# Design review: an antibody Fv against an Emiliania huxleyi ubiquitin-like domain

The starting design was an antibody Fv set against a strand and the neighbouring helix of a ubiquitin-like domain-containing protein from Emiliania huxleyi. All structures and binding outcomes here were computed, not measured.

Target sequence: MADEAKPEVNKINVRVKNQGGEEIHFALKSTTKLSKMMQAYADRQGQPVDSFRFVFDGERLNPDHTVDDAGLEDQDSIDAFQEQVGGHADKERAAPSFGK

Starting design: VH: QVQLVQSGAEVKKPGASVKVSCKASGYTFTVFDLHWVRQAPGQGLEWMGTIDPEDGKTNYAQKFQGRVSMTRDTSTSTVYMELSSLRYEDTAVYYCARGFFLSDYRYEGDSDVNKAYWGQGTLVTVSS VL: QSVLTQPASVSGSPGQSITISCTGTSSNIGGYNYVSWYQQHPGKAPKLMIYEVSKRPSGVSSRFSGSKSGNTASLTISGLQAEDEADYYCFSETSDDTGVFGGGTKLTVL

Backbone model:
Amino acid sequence: MADEAKPEVNKINVRVKNQGGEEIHFALKSTTKLSKMMQAYADRQGQPVDSFRFVFDGERLNPDHTVDDAGLEDQDSIDAFQEQVGGHADKERAAPSFGK
Amino acid sequence: QVQLVQSGAEVKKPGASVKVSCKASGYTFTVFDLHWVRQAPGQGLEWMGTIDPEDGKTNYAQKFQGRVSMTRDTSTSTVYMELSSLRYEDTAVYYCARGFFLSDYRYEGDSDVNKAYWGQGTLVTVSS
Amino acid sequence: QSVLTQPASVSGSPGQSITISCTGTSSNIGGYNYVSWYQQHPGKAPKLMIYEVSKRPSGVSSRFSGSKSGNTASLTISGLQAEDEADYYCFSETSDDTGVFGGGTKLTVL
């Protein structure tokens, strides 16, 4: 029987994009909780984490899930949306994908 | 600025326990795992274990299983390492550290998430 | 639990290059790209020099580089300076989400 070897690559790169086109890239383990990525993104933006919605494949990500639970793979893109107070179209915004 | 400030030096007798604290500041406490590493006089570095401050989950080096307990208090942003059944060989400087493992995520670019931070160390002396 | 094997000491002259090896197994260095290197001067906490095999944190001189091949990671220090005289430790994650340090290498700059 062939040996069960561990993979050589243990992290994946995930991109978090905002509507302004800014990207932040994260190297995440499959077992990393999404709450950690979300909080790190918010900290970098200088904003509370609960002011953001994180969307992958049209679905809002659950902060209690891991990278694996969310089905994230290398080079996947997550869209980050923040509540807007200045734009007329900021209410009831659907969770669009900025692309992958 | 990220800081890890540890409790002061301890002198203990064999068979006793010691509890070392590490207070974190300058970052969101729950985002990064904290690790404990020790160094006996004239010896190398030895990894002891890790704690996730978000939920308190720990993972210990096999050598310390059954003797080490790591806990945290989120209200004070403090982690604790307790080592029981102390022996003379446990005399060492004990460090807490951040940015050690891949559970400490990384991102592109120069930032504090890609850095390691160490406490100042706590000397624990086990003598009769 | 596994100890990564490093030479006990290495030496070089100012301006030369040296390489410090760190040999483990497929359960650590061979199986993962999560090798780091720490520099420690006497009486001080260790300083991270290299992470993820070959990456440098900001503030670390480009004279420091890292690589691996199979189960062996290497730290190379080019253009040796007196300040490089220190102990150097490799560290690797393991398959069970624990970590292990090498035994350390004393670098002497002659």

Heavy-chain residues carry H:, light-chain residues carry L:, and unprefixed residues belong to the target. Numbering is sequential along each chain, not an antibody scheme.

CDR-H3 lay along the strand from Ile24 to Ala27, making backbone hydrogen bonds to it. In CDR-H2, H:Asp52, H:Glu54 and H:Asp55 formed salt bridges around Lys33 and Lys36, while CDR-H1 rested on the helix at Gln39. The light chain paired L:Glu52 with Lys11, and L:Glu93 and L:Asp97 with Lys29.

## 1. H:Tyr107Lys and L:Ser95Asp

H:Tyr107Lys with L:Ser95Asp merited a look, because the pair impaired predicted binding. The tyrosine had packed against Ile24 and Phe26 and hydrogen-bonded to Arg44, whereas lysine only grazed Ile24 and His25. L:95 had no lasting contact in either form. The pose shifted, and H:Arg106 lost its backbone bond to Ala27. Losing the ring may have loosened the loop in this pose. The starting design remained the working design.

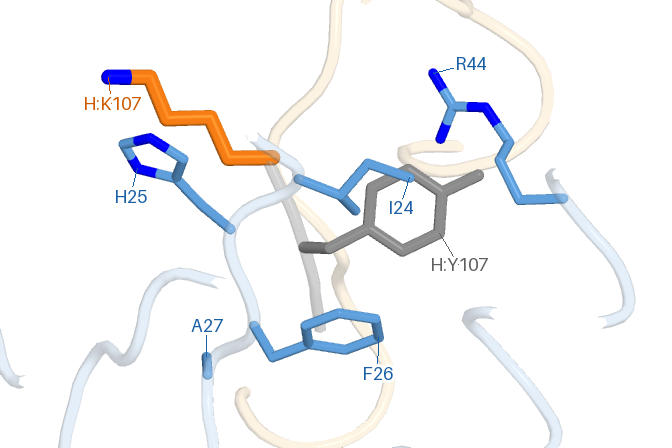
H:Tyr107Lys near Ile24, His25, Phe26 and Arg44, with the old side chain gray, the new one orange and target residues blue. Only one of the repeated predictions is pictured each time, with dashes for its possible hydrogen bonds; some don't hold up in repeat predictions, and the text doesn't count them.

## 2. H:Ser103Asp and L:Gly31Thr

Under H:Ser103Asp and L:Gly31Thr, the modelled interface became neither stronger nor weaker. H:103 traded a glancing contact with Lys29 for a backbone hydrogen bond to Lys11, but its new charge found no salt bridge. L:31 lost its faint contact with Asn10. Neither change was kept.

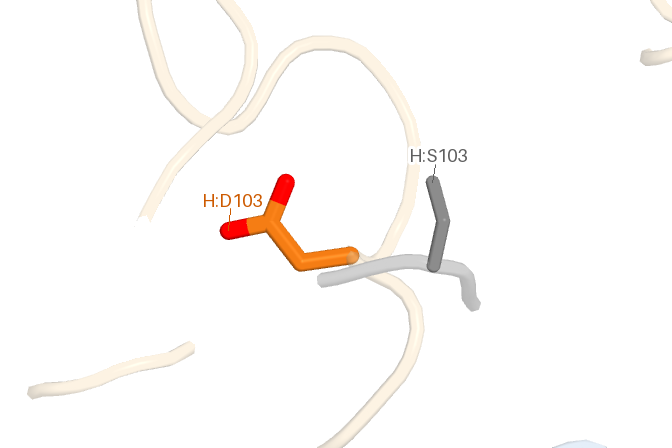
H:Ser103Asp, with no target residue close enough to be drawn.

## 3. H:Ser103Tyr and L:Tyr32Thr

With H:Ser103Tyr and L:Tyr32Thr, the binder was predicted to grip about as well as before. Tyrosine made the same backbone bond to Lys11 as aspartate had, suggesting that the side chain mattered little here. L:32 went from brushing Asn10 to brushing Pro7 and Glu8. H:Glu54 lost its salt bridges, while H:Asp33 picked up Lys36. The working design stood.

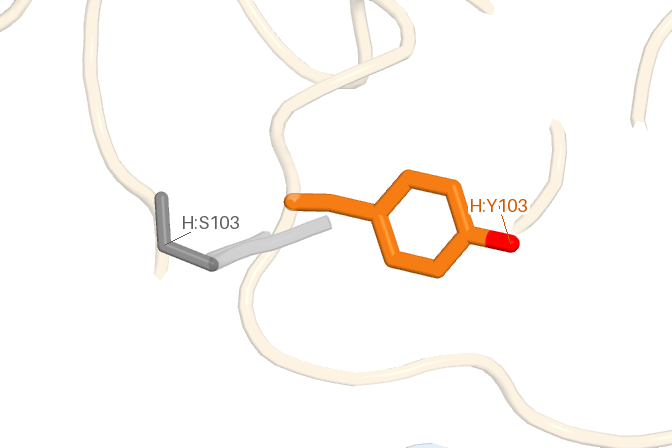
H:Ser103Tyr, shown without target residues because none lies close enough.

## 4. H:Asp104Leu and L:Tyr32Gly

H:Asp104Leu with L:Tyr32Gly deserved attention, because the pair improved predicted binding. The aspartate had hardly reached Lys11, but leucine settled against Phe26, Lys36 and Met37, between strand and helix. That largely nonpolar groove suits a hydrocarbon better than a carboxylate. H:Tyr107 gained a backbone bond to His25, while H:Arg106 lost its own to Ala27.

L:32 stayed peripheral, moving from Asn10 toward Glu8 and Val9. The leucine was therefore the likelier cause, though it was not tested alone. Both changes entered the working design.

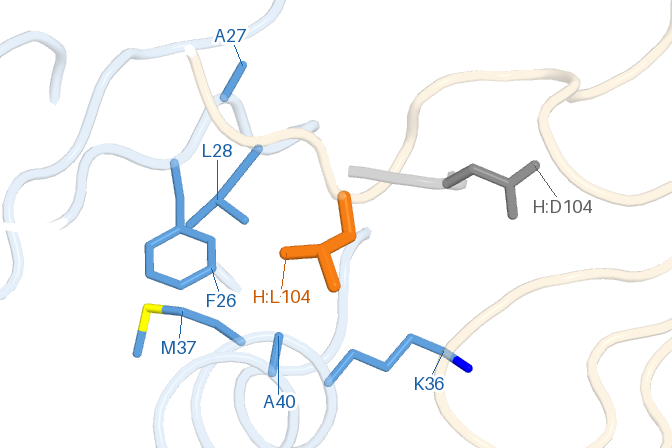
H:Asp104Leu among Phe26, Leu28, Lys36, Met37 and Ala40, with the old binder laid onto the new pose.

## 5. H:Leu102Arg and H:Ser103Thr

Under H:Leu102Arg and H:Ser103Thr, the predicted interface weakened. In the working design, H:Leu102 made a backbone hydrogen bond to Lys11 and H:Ser103 made one to Thr32. Both replacements merely skimmed Lys11, and H:Tyr107 lost its backbone bond to His25. A positive charge beside a lysine, or a branched side chain crowding the loop, could have been responsible. Both changes were dropped.

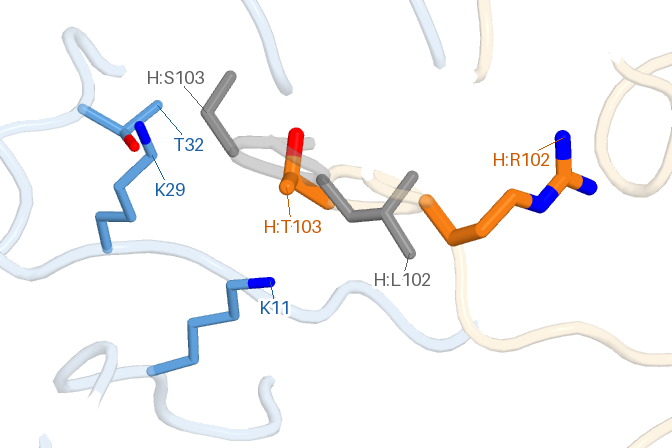
H:Leu102Arg and H:Ser103Thr beside Lys11, Lys29 and Thr32.

## 6. H:Asp52Ala and L:Ser95Lys

With H:Asp52Ala and L:Ser95Lys, the binder's predicted grip was far worse. Alanine gave up the salt bridge to Lys36. H:Glu54 also lost Lys33 and Lys36, and H:Thr30 lost its backbone bond to Lys36. The previously idle L:95 now paired with Glu4, and H:Asp33 reached Lys36, but these gains did not compensate. Disruption of the acidic cluster was the most plausible cause, and the variant was set aside.

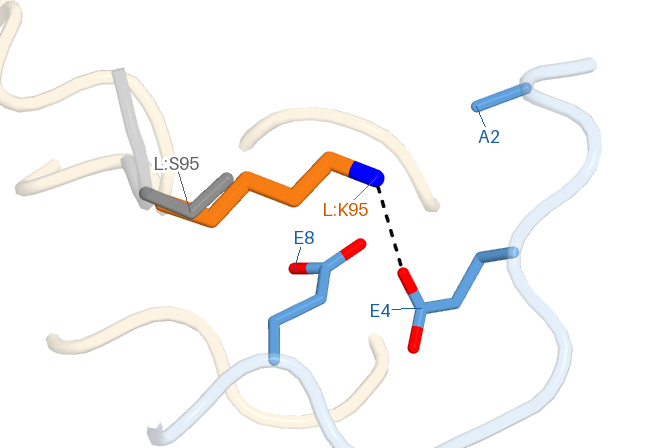
L:Ser95Lys near Ala2, Glu4 and Glu8, with the old binder laid onto the new pose.

## 7. H:Ser103Asn and H:Arg106Ile

H:Ser103Asn with H:Arg106Ile was worth examining, because the pair strengthened predicted binding. The arginine had packed on Ile24 and Arg44, placing like charges together. Isoleucine lay against Phe26 and Arg44 without that repulsion. Asparagine kept the backbone bond to Thr32 and added packing and hydrogen bonds at Lys29, including main-chain pairing.

H:Glu108 also gained contacts at Ile24 and His25, and H:Asp55 regained Lys33. Either change could have helped, and both were carried into the working design.

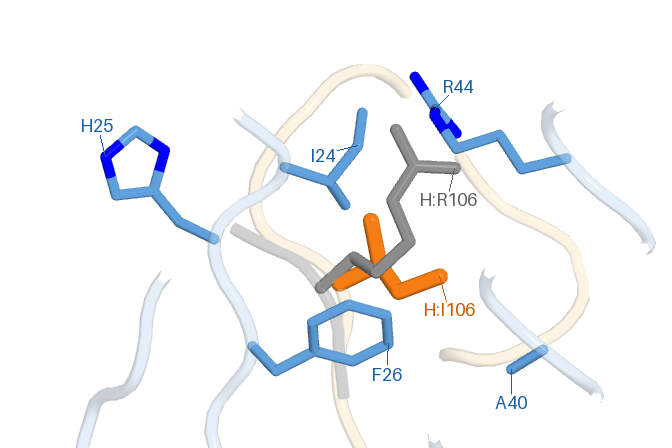
H:Arg106Ile beside Ile24, Phe26, Ala40 and Arg44.

## 8. H:Leu34Ile and H:Tyr107Glu

Under H:Leu34Ile and H:Tyr107Glu, predicted interface strength held level. H:34 stayed off the target. H:Tyr107 by now lay across Asn13, His25, Phe26 and Ala27, with a hydrogen bond to Asn13. Glutamate retained only the packing and backbone bond at His25, and H:Glu108 lost contacts too. The main-chain bond may have mattered more than the ring in this pose. Neither change was adopted.

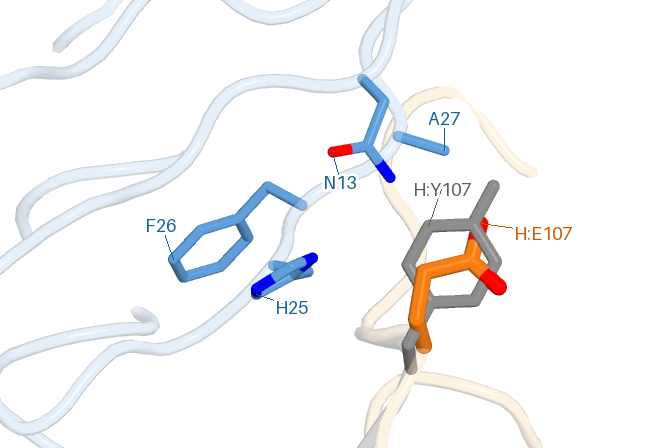
H:Tyr107Glu against Asn13, His25, Phe26 and Ala27.

## 9. H:Val31Ile and H:Tyr107Glu

With H:Val31Ile and H:Tyr107Glu, the modelled grip was about the same. The longer isoleucine kept Gln39 and also reached Ala40. Glutamate packed on Asn13 and His25 and preserved the backbone bond. H:Tyr105 gained Lys11, while H:Glu108 lost Ile24 and its hydrogen bonds to His25. Small gains and losses may have cancelled, and the working design was unchanged.

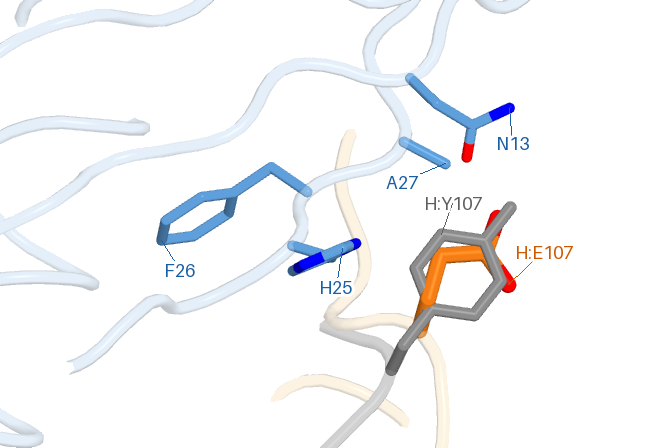
H:Tyr107Glu next to Asn13 and the strand from His25 to Ala27.

## 10. H:Tyr107Glu and L:Thr94Leu

H:Tyr107Glu with L:Thr94Leu was informative, because the pair left predicted binding about where it was. L:94 made no lasting contact before or after. Glutamate again gave up Phe26 and Ala27 but held Asn13 and His25, with the same knock-on effects at H:Tyr105 and H:Glu108. Similar results with different partner changes suggested real tolerance at H:107. The variant was not taken forward.

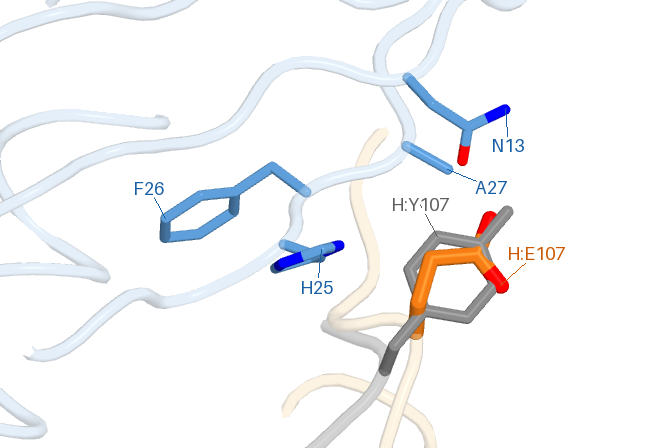
H:Tyr107Glu with Asn13, His25, Phe26 and Ala27 around it.

## 11. H:Val31Ala and H:Phe101Tyr

Under H:Val31Ala and H:Phe101Tyr, the predicted interface became much weaker. Alanine still packed on Gln39, and H:101 lost only a passing contact with Lys29, so the direct contacts did not explain the size of the drop. Elsewhere, H:Asn103 lost a hydrogen bond to Lys29, H:Tyr107 left Phe26 and H:Glu108 left Ile24. One or both original residues may have supported the shape of CDR-H3, and both were retained.

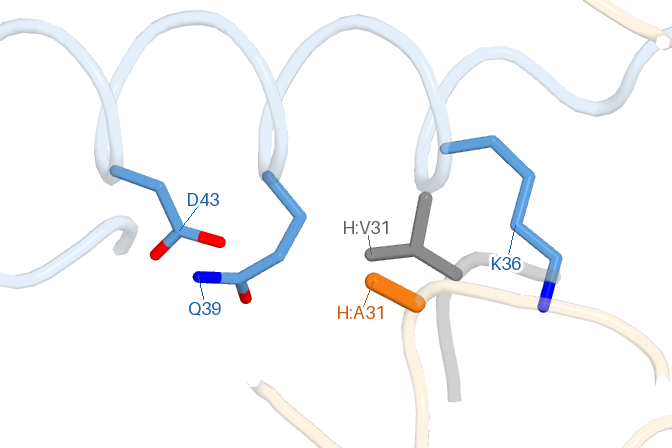
H:Val31Ala beside Lys36, Gln39 and Asp43.

## 12. L:Tyr34Leu and L:Glu93Leu

With L:Tyr34Leu and L:Glu93Leu, the binder was expected to grip less well. The tyrosine had packed against Lys29 while the glutamate paired with its charge. The leucines made only marginal contacts, L:34 with Lys11 and L:93 with Val9 and Lys29, and H:Glu108 also lost contacts. Leucine cannot balance a lysine's charge, which probably contributed. The changes were discarded.

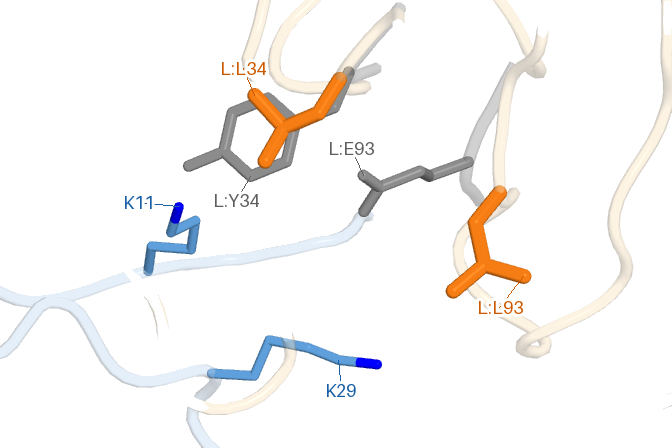
L:Tyr34Leu and L:Glu93Leu near Lys11 and Lys29, with the old binder laid onto the new pose.

## 13. H:Asn103Ser and H:Ser111Asp

H:Asn103Ser with H:Ser111Asp repaid a look, because the pair made little difference to predicted binding. Serine lost asparagine's packing and extra hydrogen bond at Lys29, but kept the backbone bonds to Lys29 and Thr32 and packed on Thr32. H:111 turned a light contact with Arg44 into a salt bridge. Either asparagine was dispensable or the new bridge offset its loss. The working design stayed as it was.

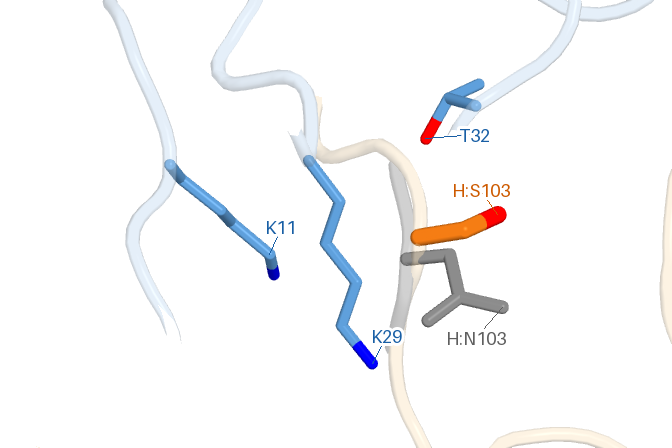
H:Asn103Ser near Lys11, Lys29 and Thr32.

## 14. H:Ile106Leu and H:Tyr107Lys

Under H:Ile106Leu and H:Tyr107Lys, the computed interface was no stronger or weaker. Leucine matched isoleucine's packing on Phe26 and Arg44. Lysine lost Phe26 and Ala27 but kept the packing and hydrogen bonds at Asn13 and His25, though H:Glu108 again shed contacts. The same lysine had accompanied a predicted loss in variant 1, so its effect apparently depended on the pose or the partner change. Neither change was kept.

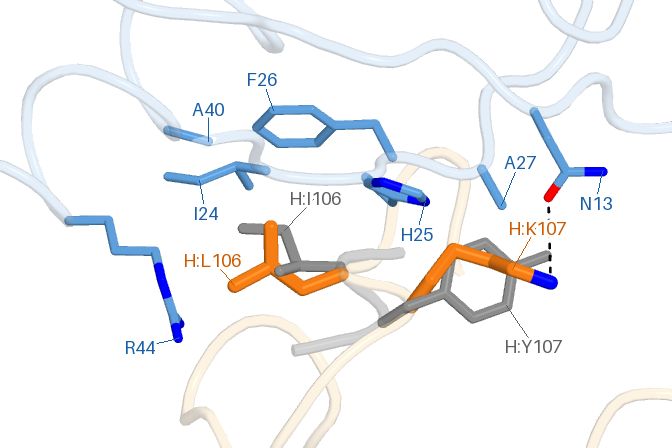
H:Ile106Leu and H:Tyr107Lys among Asn13, His25, Phe26, Ala27 and Arg44.

## 15. H:Leu104Tyr and L:Ser95Asp

With H:Leu104Tyr and L:Ser95Asp, the predicted grip worsened. The leucine had been seated among Phe26, Leu28, Lys36, Met37 and Ala40, whereas tyrosine only brushed Lys11 and Ala27. The pose shifted, H:Tyr105 moved onto Phe26 and Ala40, and backbone bonds at H:Leu102 and H:Asn103 were lost.

Tyrosine was probably too bulky for the groove. L:Asp95 made no lasting contact, but it had also been present when the pose shifted in variant 1, so it could not be cleared. The variant was dropped.

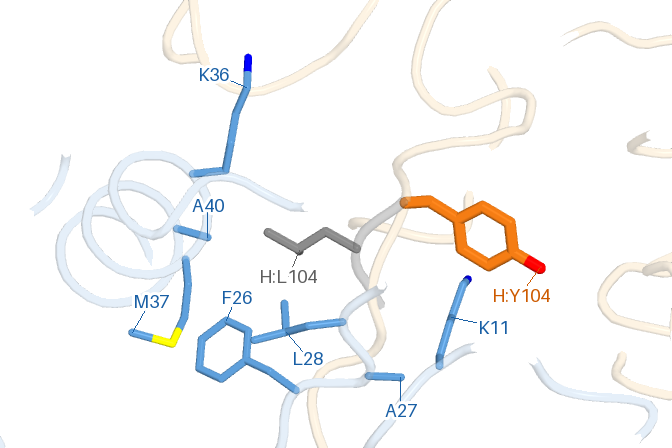
H:Leu104Tyr with Lys11, Phe26, Leu28, Lys36, Met37 and Ala40, alongside Ala27.

## The resulting design

The best design was variant 7, carrying H:Ser103Asn, H:Asp104Leu, H:Arg106Ile and L:Tyr32Gly. Its predicted binding was far better than the starting design's, and confidence in the modelled interface was moderate.

Sequence: VH: QVQLVQSGAEVKKPGASVKVSCKASGYTFTVFDLHWVRQAPGQGLEWMGTIDPEDGKTNYAQKFQGRVSMTRDTSTSTVYMELSSLRYEDTAVYYCARGFFLNLYIYEGDSDVNKAYWGQGTLVTVSS VL: QSVLTQPASVSGSPGQSITISCTGTSSNIGGGNYVSWYQQHPGKAPKLMIYEVSKRPSGVSSRFSGSKSGNTASLTISGLQAEDEADYYCFSETSDDTGVFGGGTKLTVL

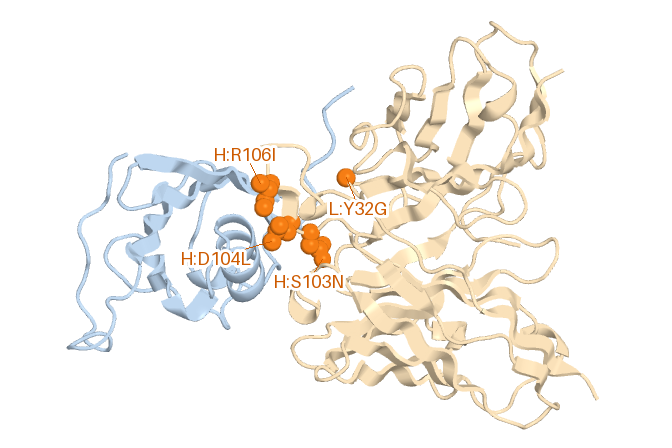
The whole final complex, with the target pale blue, the binder pale orange and side chains that differ from the start as orange spheres.

## What the target wanted

Because changes came in pairs, individual preferences remained inferences. The predictions favored a CDR-H3 that paired its backbone with His25, Ala27 and Lys29 and placed aliphatic side chains beside Phe26. That meant leucine at H:104, rather than aspartate or tyrosine, and isoleucine or leucine at H:106, rather than an arginine facing Arg44. Asparagine or serine served at H:103, and H:107 accepted tyrosine, glutamate or lysine once its backbone was paired with His25.

Around that core, the predictions favored acids facing the target's lysines: H:Asp52, H:Glu54 and H:Asp55 at Lys33 and Lys36, L:Glu52 at Lys11, and L:Glu93, helped by the ring of L:Tyr34, at Lys29. They argued against removing the charge at H:52 or L:93, or placing arginine at H:102 beside Lys11. They also counselled keeping H:Val31, H:Phe101 and L:Ser95, since shrinking the first or replacing either of the others occurred only in variants predicted to bind worse.